Target, a HEPN domain-containing protein from a bacterium of the candidate phyla (possibly a single domain of it): MKMVAVSQRGRKRDFFDLYWCAKNIEPLEETIKRLKVQYPTVAHDYHHILKSLVYFVDSESDPEPEIFFKASWPEVKSFFEKEVLACVGKLIIRDN

Starting minibinder, 93 residues: HLSLKELIEKLEEIARYIEEDPLSPNVVEVAREVAREIEKLGNFDAKEPLKEFEEAYEEAKKKGDKEKAKNLLFEMMFYLAEALQKARRKAAQ

Predicted complex (target, then binder):
């Protein structure tokens, strides 16, 4: 559900929450694949999901959230940029 | 003429520019080359989107605006990747 919040709201806290999940619960690629199957009205294809994960415009003015783990906003953004580039290569460009 | 593998590798090169050197002087020509090769596969005309991208990207480069340059490269990469995916799926029908 955290990925749906990022795609619909895009608040800074939503990115931090998804970052923690991606590091600790399930790799981001697997979450993306599962979301496409389970939420076809939100996530018809990987293109729309992946674009939302690097769309930081709405969140940039938010204050850093109170979090229970160590991460900075630049670290969180860099993580999503790297993961999205890997997923674009695998899921869209190579069409896996 | 590029093979499909070579075209995929060129598109992945844009992704590497985003990560490693978003202000690179070389990425516009890579994007043009990828677009030309996709155009050969089907009805795809990137003329205006490439022109708009190049103008905005060159402005970002002049200002040293890495964040804007990165955003523009993501948009162009997604545009070309989607176009390639559509062309490949049509060819498989």
């Amino acid at each position: 559900m955290k990925m749906v919040a990022v795609s619909q709201r895009g608040r800074k806290r939503d990115f931090f929450d998804l970052y923690w999940c991606a590091k600790n619960i399930e790799p981001l690629e697997e979450t993306i694949k599962r979301l496409k199957v389970q939420y076809p009205t939100v996530a018809h294809d990987y293109h729309h999901i992946l674009k939302s994960l690097v769309y930081f415009v709405d969140s940039e003015s938010d204050p850093e959230p109170e979090i229970f783990f160590k991460a900075s906003w630049p670290e969180v953004k860099s993580f999503f940029e790297k993961e999205v580039l890997a997923c674009v290569g695998k899921l869209i460009i190579r069409d896996n | 003429h590029l093979s499909l593998k070579e075209l995929i590798e060129k598109l992945e090169e844009i992704a590497r520019y985003i990560e490693e050197d978003p202000l690179s002087p070389n990425v516009v020509e890579v994007a043009r080359e990828v677009a030309r090769e996709i155009e050969k596969l089907g009805n795809f005309d990137a003329k205006e989107p490439l022109k708009e991208f190049e103008e905005a990207y060159e402005e970002a480069k002049k200002k040293g605006d890495k964040e804007k340059a990165k955003n523009l490269l993501f948009e162009m990469m997604f545009y070309l990747a989607e176009a390639l995916q559509k062309a490949r799926r049509k060819a498989a029908q």

The site is a largely helical target surface, with hydrophobic L50, V54, V84, L85, V88, I92 and I93 alongside G89, polar H47, K51 and E81, and loop residues R94 and D95. The binder meets it with helix 1 (I8, L11, E12, I18) and helix 4 (chiefly K70, F74, M77, F78, E82, Q85, R88, R89). All structures and binding effects described here are computed, and nothing has been measured. Each variant is built on and compared with the reference, the best design so far, initially the starting sequence.

I8->W + E12->D + I18->L is predicted to bind much more weakly. In the reference, these helix 1 residues cover target I93, R94 and L85, with binder E12 forming a salt bridge to R94. The variant has no reliable pose. A bulky indole may crowd the site and a shorter acid may fall short of R94, but the effects cannot be separated.

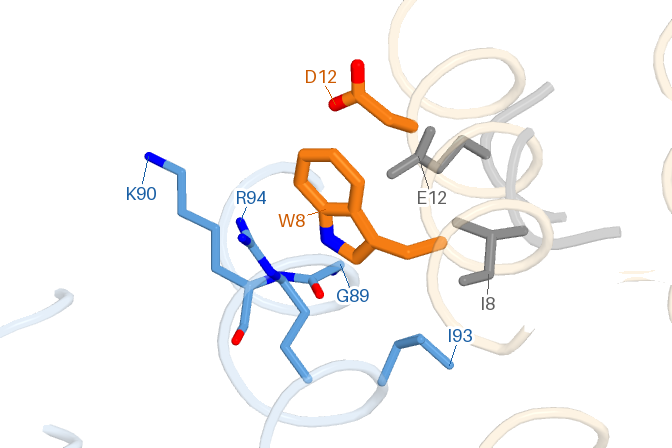
I8->W and E12->D near target G89, K90, I93 and R94, with old side chains gray, new ones orange and target residues blue. These views use one predicted model apiece and draw its polar contacts as dashes; some don't hold up in repeat predictions, and the text doesn't count them.

With I18->A + E82->D, predicted affinity falls sharply. Both mutations shorten an interface side chain: binder I18 rests on target L85, and binder E82 on target H47. Lost reach on both helices is a plausible cause, although the complex is too uncertain to show new contacts.

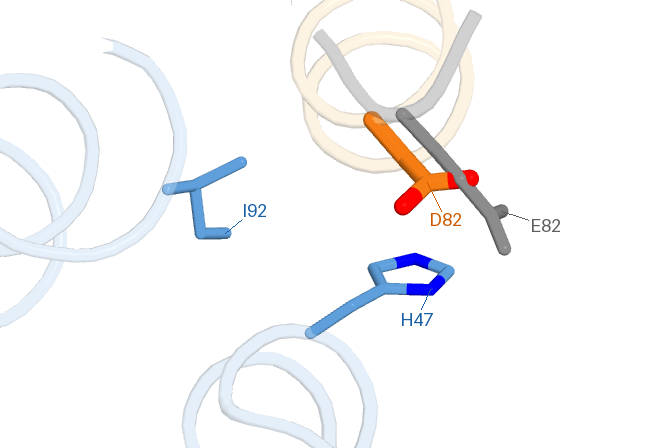
E82->D with target H47 and I92.

E12->L + E82->D + R88->Y underperforms in silico. Binder L12 touches target V88 in place of I93 and cannot keep the R94 salt bridge, while binder Y88 loses arginine's hydrogen bond to the target I93 backbone. Binder D82 hydrogen-bonds to target H47 but sits near the like charge of target D45. A new salt bridge from binder E75 to target K51 apparently does not compensate.

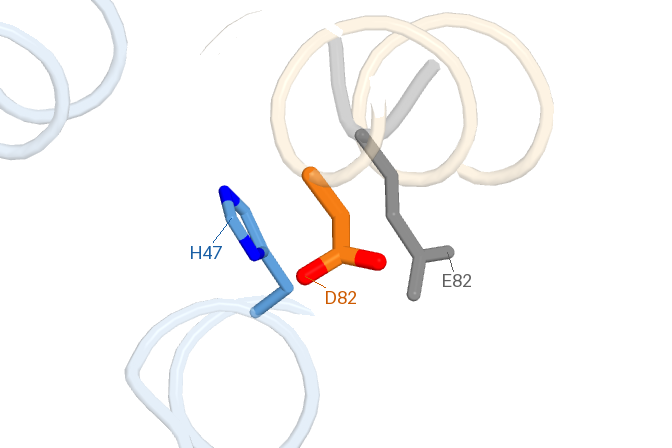
E82->D beside target H47.

L11->M + E12->W + Q85->H is predicted to diminish binding greatly. Binder L11 and E12 normally lie against target I93, and binder Q85 contacts target I92 and hydrogen-bonds to D95. No dependable pose emerges. Rigid rings replacing flexible polar side chains may suit this end of the site poorly, and tryptophan cannot form a salt bridge with target R94.

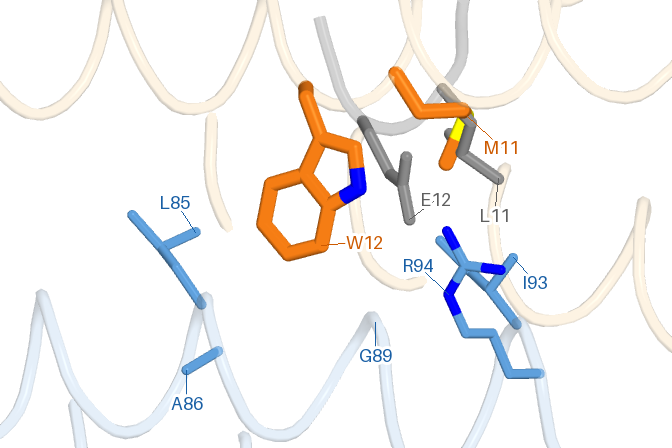
E12->W and L11->M with target L85, A86, G89, I93 and R94.

Predicted binding is reduced for Q85->E + R89->F. Binder E85 hydrogen-bonds to target H47, giving up glutamine's contacts with target I92 and D95. Binder F89 makes no lasting contact, whereas arginine paired with target D95. Adding an acid and removing a base near that aspartate probably makes the local charge less favorable.

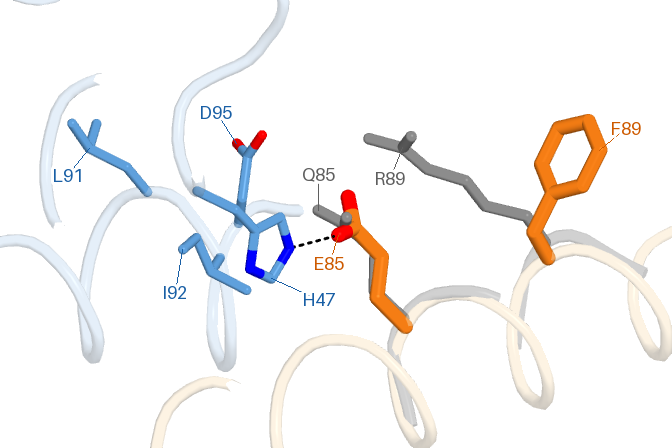
Q85->E and R89->F with target H47, L91, I92 and D95.

F74->Y + E82->H + Q85->I underperforms by a wide margin in silico. Binder F74 lies against target V54, E81 and L85, where an added hydroxyl could be hard to accommodate. The other mutations alter the binder residues facing target H47 and I92, and isoleucine cannot hydrogen-bond through its side chain to target D95. With the pose unresolved, these explanations remain tentative.

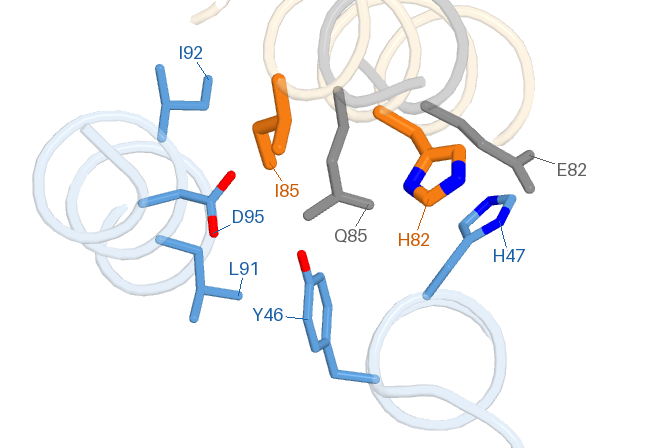
Q85->I and E82->H with target Y46, H47, L91, I92 and D95.

For I18->V + E82->P + R88->L, predicted affinity falls steeply. Binder V18 still reaches target L85, but binder P82 leaves target H47 and only grazes I92, and binder L88 loses the hydrogen bond to the target I93 backbone. Helix 1 also sheds contacts with target I93 and R94. Proline lacks a backbone NH and may additionally distort helix 4.

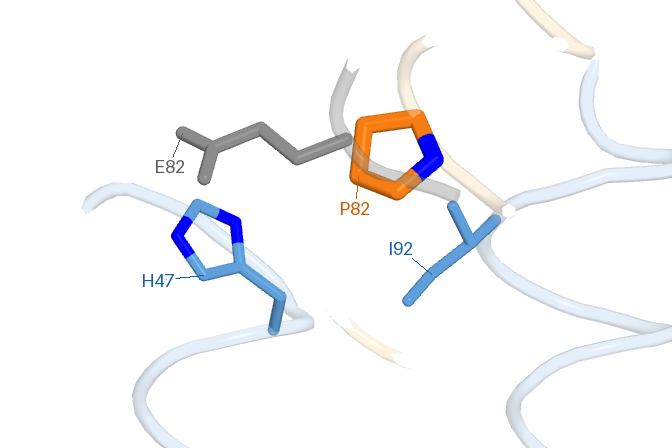
E82->P with target H47 and I92.

A15->R + E19->A + R88->V is predicted to bind far more weakly. In the reference, binder A15 and E19 only brush target L85, with E19 also near target K82. The variant's placement is uncertain. It may suffer from putting a long cation beside a hydrophobic patch, from losing the hydrogen bond between binder R88 and the target backbone, or from both.

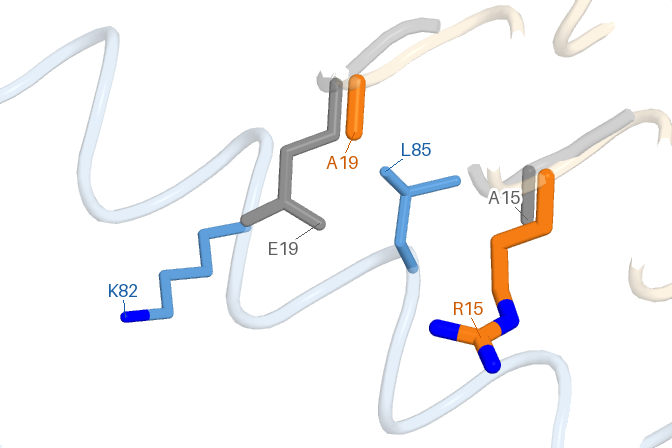
A15->R and E19->A with target K82 and L85.

E12->Y + R88->P is predicted to diminish binding. The pose shifts, and binder Y12 lies on target G89 and hydrogen-bonds to the backbone of target L85 and G89, in place of the R94 salt bridge. Binder P88 has no stable partner, and binder M77 and E82 lose contact with target V88 and H47, respectively. The gains, including a salt bridge from binder E75 to target K51, seem not to cover these losses.

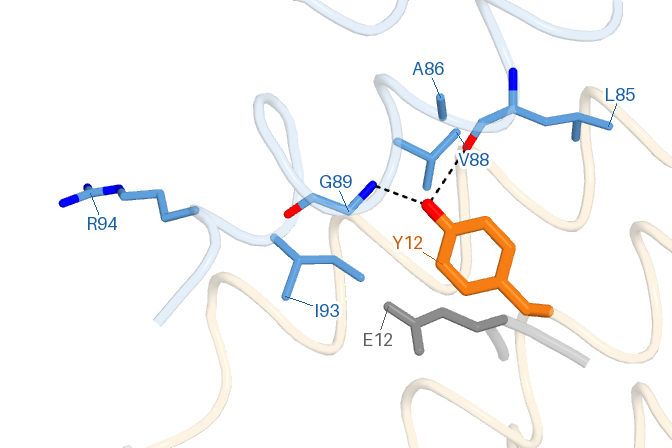
E12->Y with target L85, A86, V88, G89, I93 and R94.

Predicted binding is strongly reduced with E12->Y + K70->V + R88->Y. The mutations remove the salt bridges from binder E12 to target R94 and from binder K70 to target E81, along with the arginine that bonds to the target I93 backbone. No convincing pose remains, perhaps because polar anchors are lost at both ends of the interface.

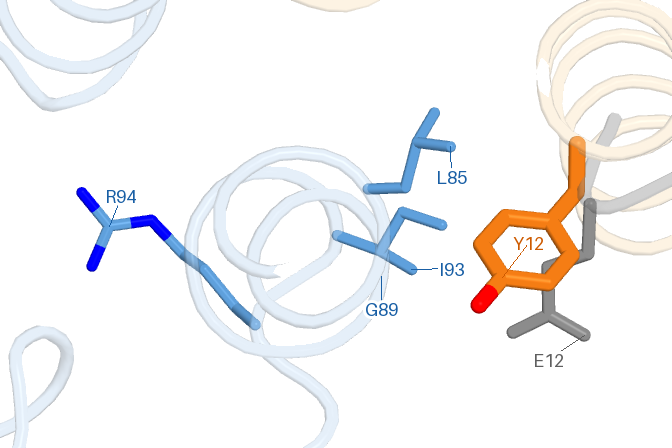
E12->Y with target L85, G89, I93 and R94.

A15->L + Q85->M underperforms the reference in silico. Binder L15 reaches target L85, V88 and I93, well beyond alanine's light touch. Binder M85 keeps contact with target I92 and adds N96, but loses the hydrogen bond to D95, and binder M77 comes off target L85. Those losses may outweigh the added packing, though neither mutation is tested alone.

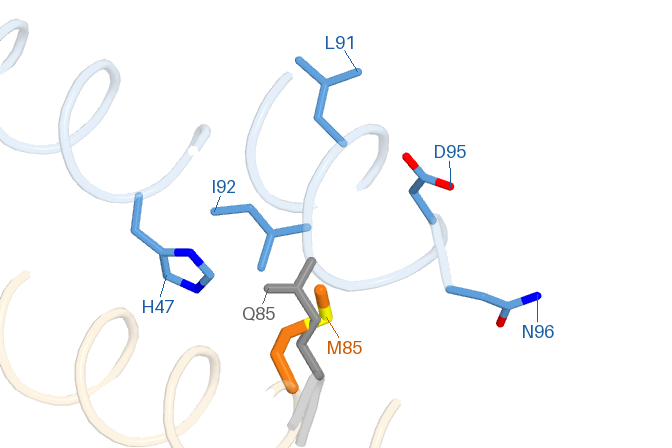
Q85->M with target H47, L91, I92, D95 and N96.

E12->Q + F74->I + F78->R is predicted to bind much more weakly. Binder F78 normally sits against target L50, K51, V54 and V88, next to binder F74. Arginine would bring positive charge into this mostly hydrophobic patch and close to K51, isoleucine offers less surface than a ring, and glutamine neutralizes the partner of target R94. These are chemical inferences, since the variant cannot be placed reliably.

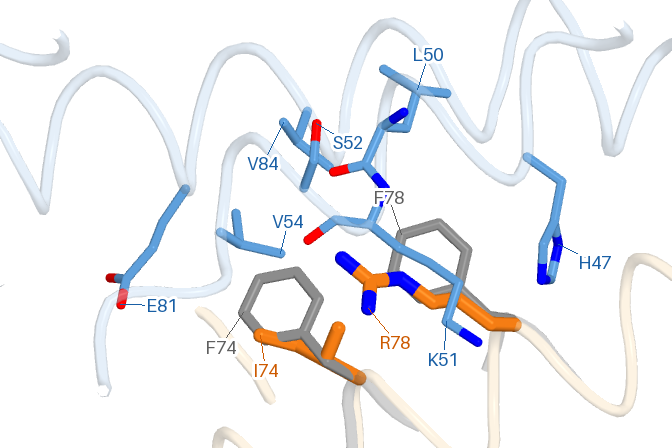
F78->R and F74->I laid onto the reference pose, with target H47, L50, K51, S52, V54, E81 and V84.

With E9->D + K70->R, predicted affinity falls markedly. Binder E9 only skims target R94, while binder K70 lies against target E81 and forms a salt bridge with it. Both mutations preserve charge, yet the pose becomes uncertain. Side-chain shape may matter, but the contacts do not explain so large an effect.

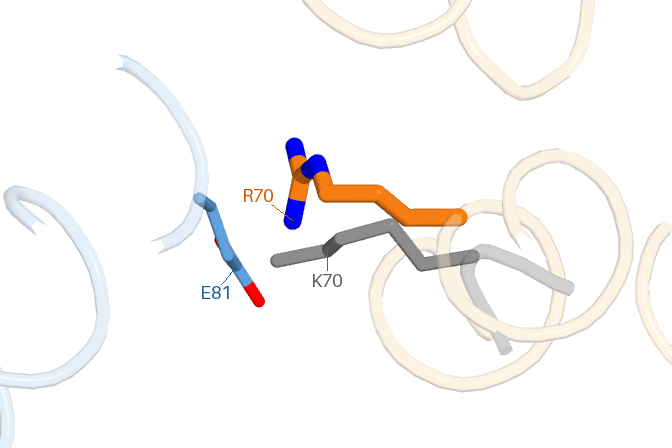
K70->R beside target E81.

A15->L + E19->A + A35->L outperforms the reference in silico. Binder L15 packs against target L85 and I93, A19 remains marginal, and L35 on helix 2 has no persistent target contact. Binder R88 gains a hydrogen bond to the target I92 backbone, although binder E12 and M77 slip off target I93 and L85, respectively. Leucine plausibly fills hydrophobic space, but it also appears in the less successful A15->L + Q85->M, so the credit belongs to the combination. This variant becomes the reference.

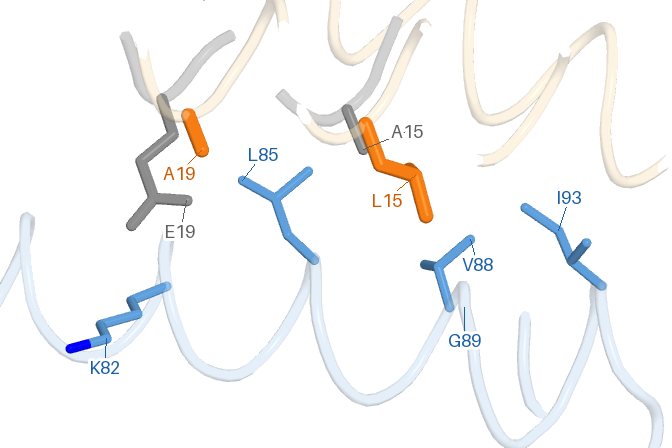
A15->L and E19->A with target K82, L85, V88, G89 and I93.

L4->E + V28->F is predicted to boost binding. Neither position, on helices 1 and 2 respectively, holds a steady target contact before or after, although binder M77 regains target L85. The effect may be indirect, through the binder's own packing or surface charge, and the contacts do little to explain it. Both mutations are carried into the new reference.

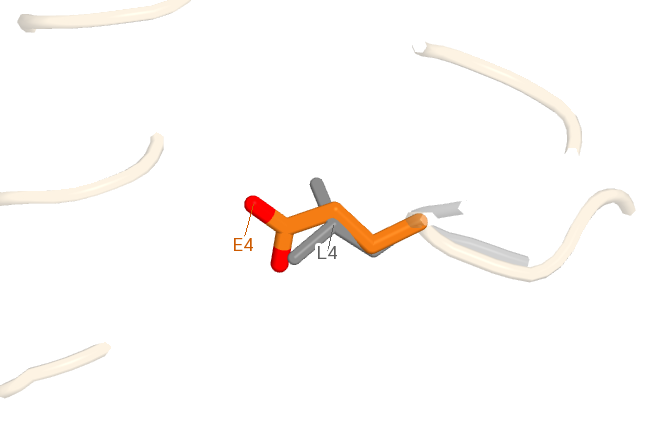
L4->E, with no target residue near enough to be drawn.

Predicted binding is greatly reduced for E20->K + N71->D + K86->E. None of these binder positions engages the target consistently in either design, yet helix 1 changes its contacts. Binder I8 leaves target I93 and R94, and binder L11 leaves I93, while binder R16, A19 and P22 meet target I93, V88 and L85, respectively. The altered charges may favor a less effective placement of the helix. The reference is retained.

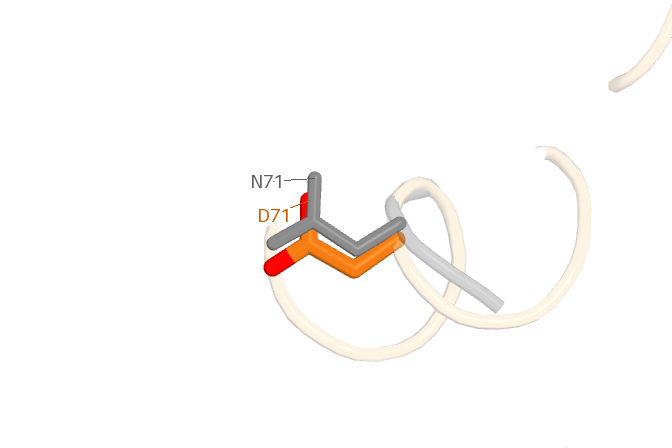
N71->D, with no target residue within drawing range.

The best design carries L4->E + A15->L + E19->A + V28->F + A35->L. It has a confidently modelled interface and is predicted to bind far more tightly than the start.

Final sequence: HLSEKELIEKLEEILRYIAEDPLSPNVFEVAREVLREIEKLGNFDAKEPLKEFEEAYEEAKKKGDKEKAKNLLFEMMFYLAEALQKARRKAAQ

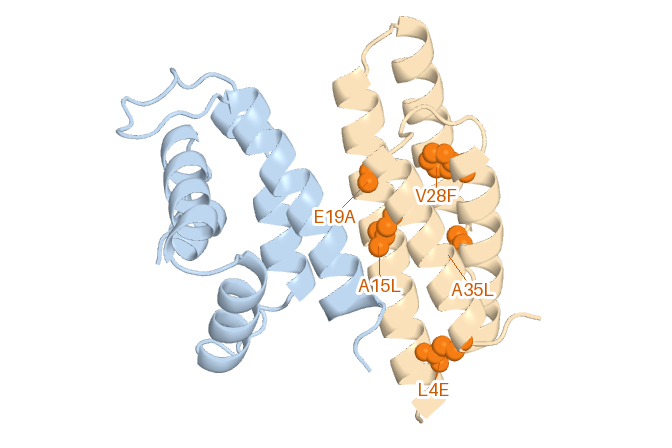
The final complex, with the target pale blue, the binder pale orange and side chains that differ from the start as orange spheres.

For this target, the predictions favor a hydrophobic center with polar anchors around it, although every variant combines mutations and single-position preferences are therefore inferred. On binder helix 4, aromatic F74 and F78, with M77, cover target L50, V54, L85 and V88. On helix 1, aliphatic I8, L11 and L15 gather around target I93, and I18 rests on target L85.

At the edges, the favored pattern is glutamate at binder 12 for target R94, lysine at binder 70 for target E81, and glutamate at binder 82, which finally contacts target H47 and forms a salt bridge with K51. Binder Q85 rests on target I92, and binder R88 hydrogen-bonds to the backbone of target I92, I93 and D95. Every variant replacing one of these anchors underperforms in silico, even when charge is preserved. The models also argue against charged residues in the hydrophobic center, proline in helix 4, and assuming that positions outside the interface are neutral, since mutations there move predicted binding in both directions.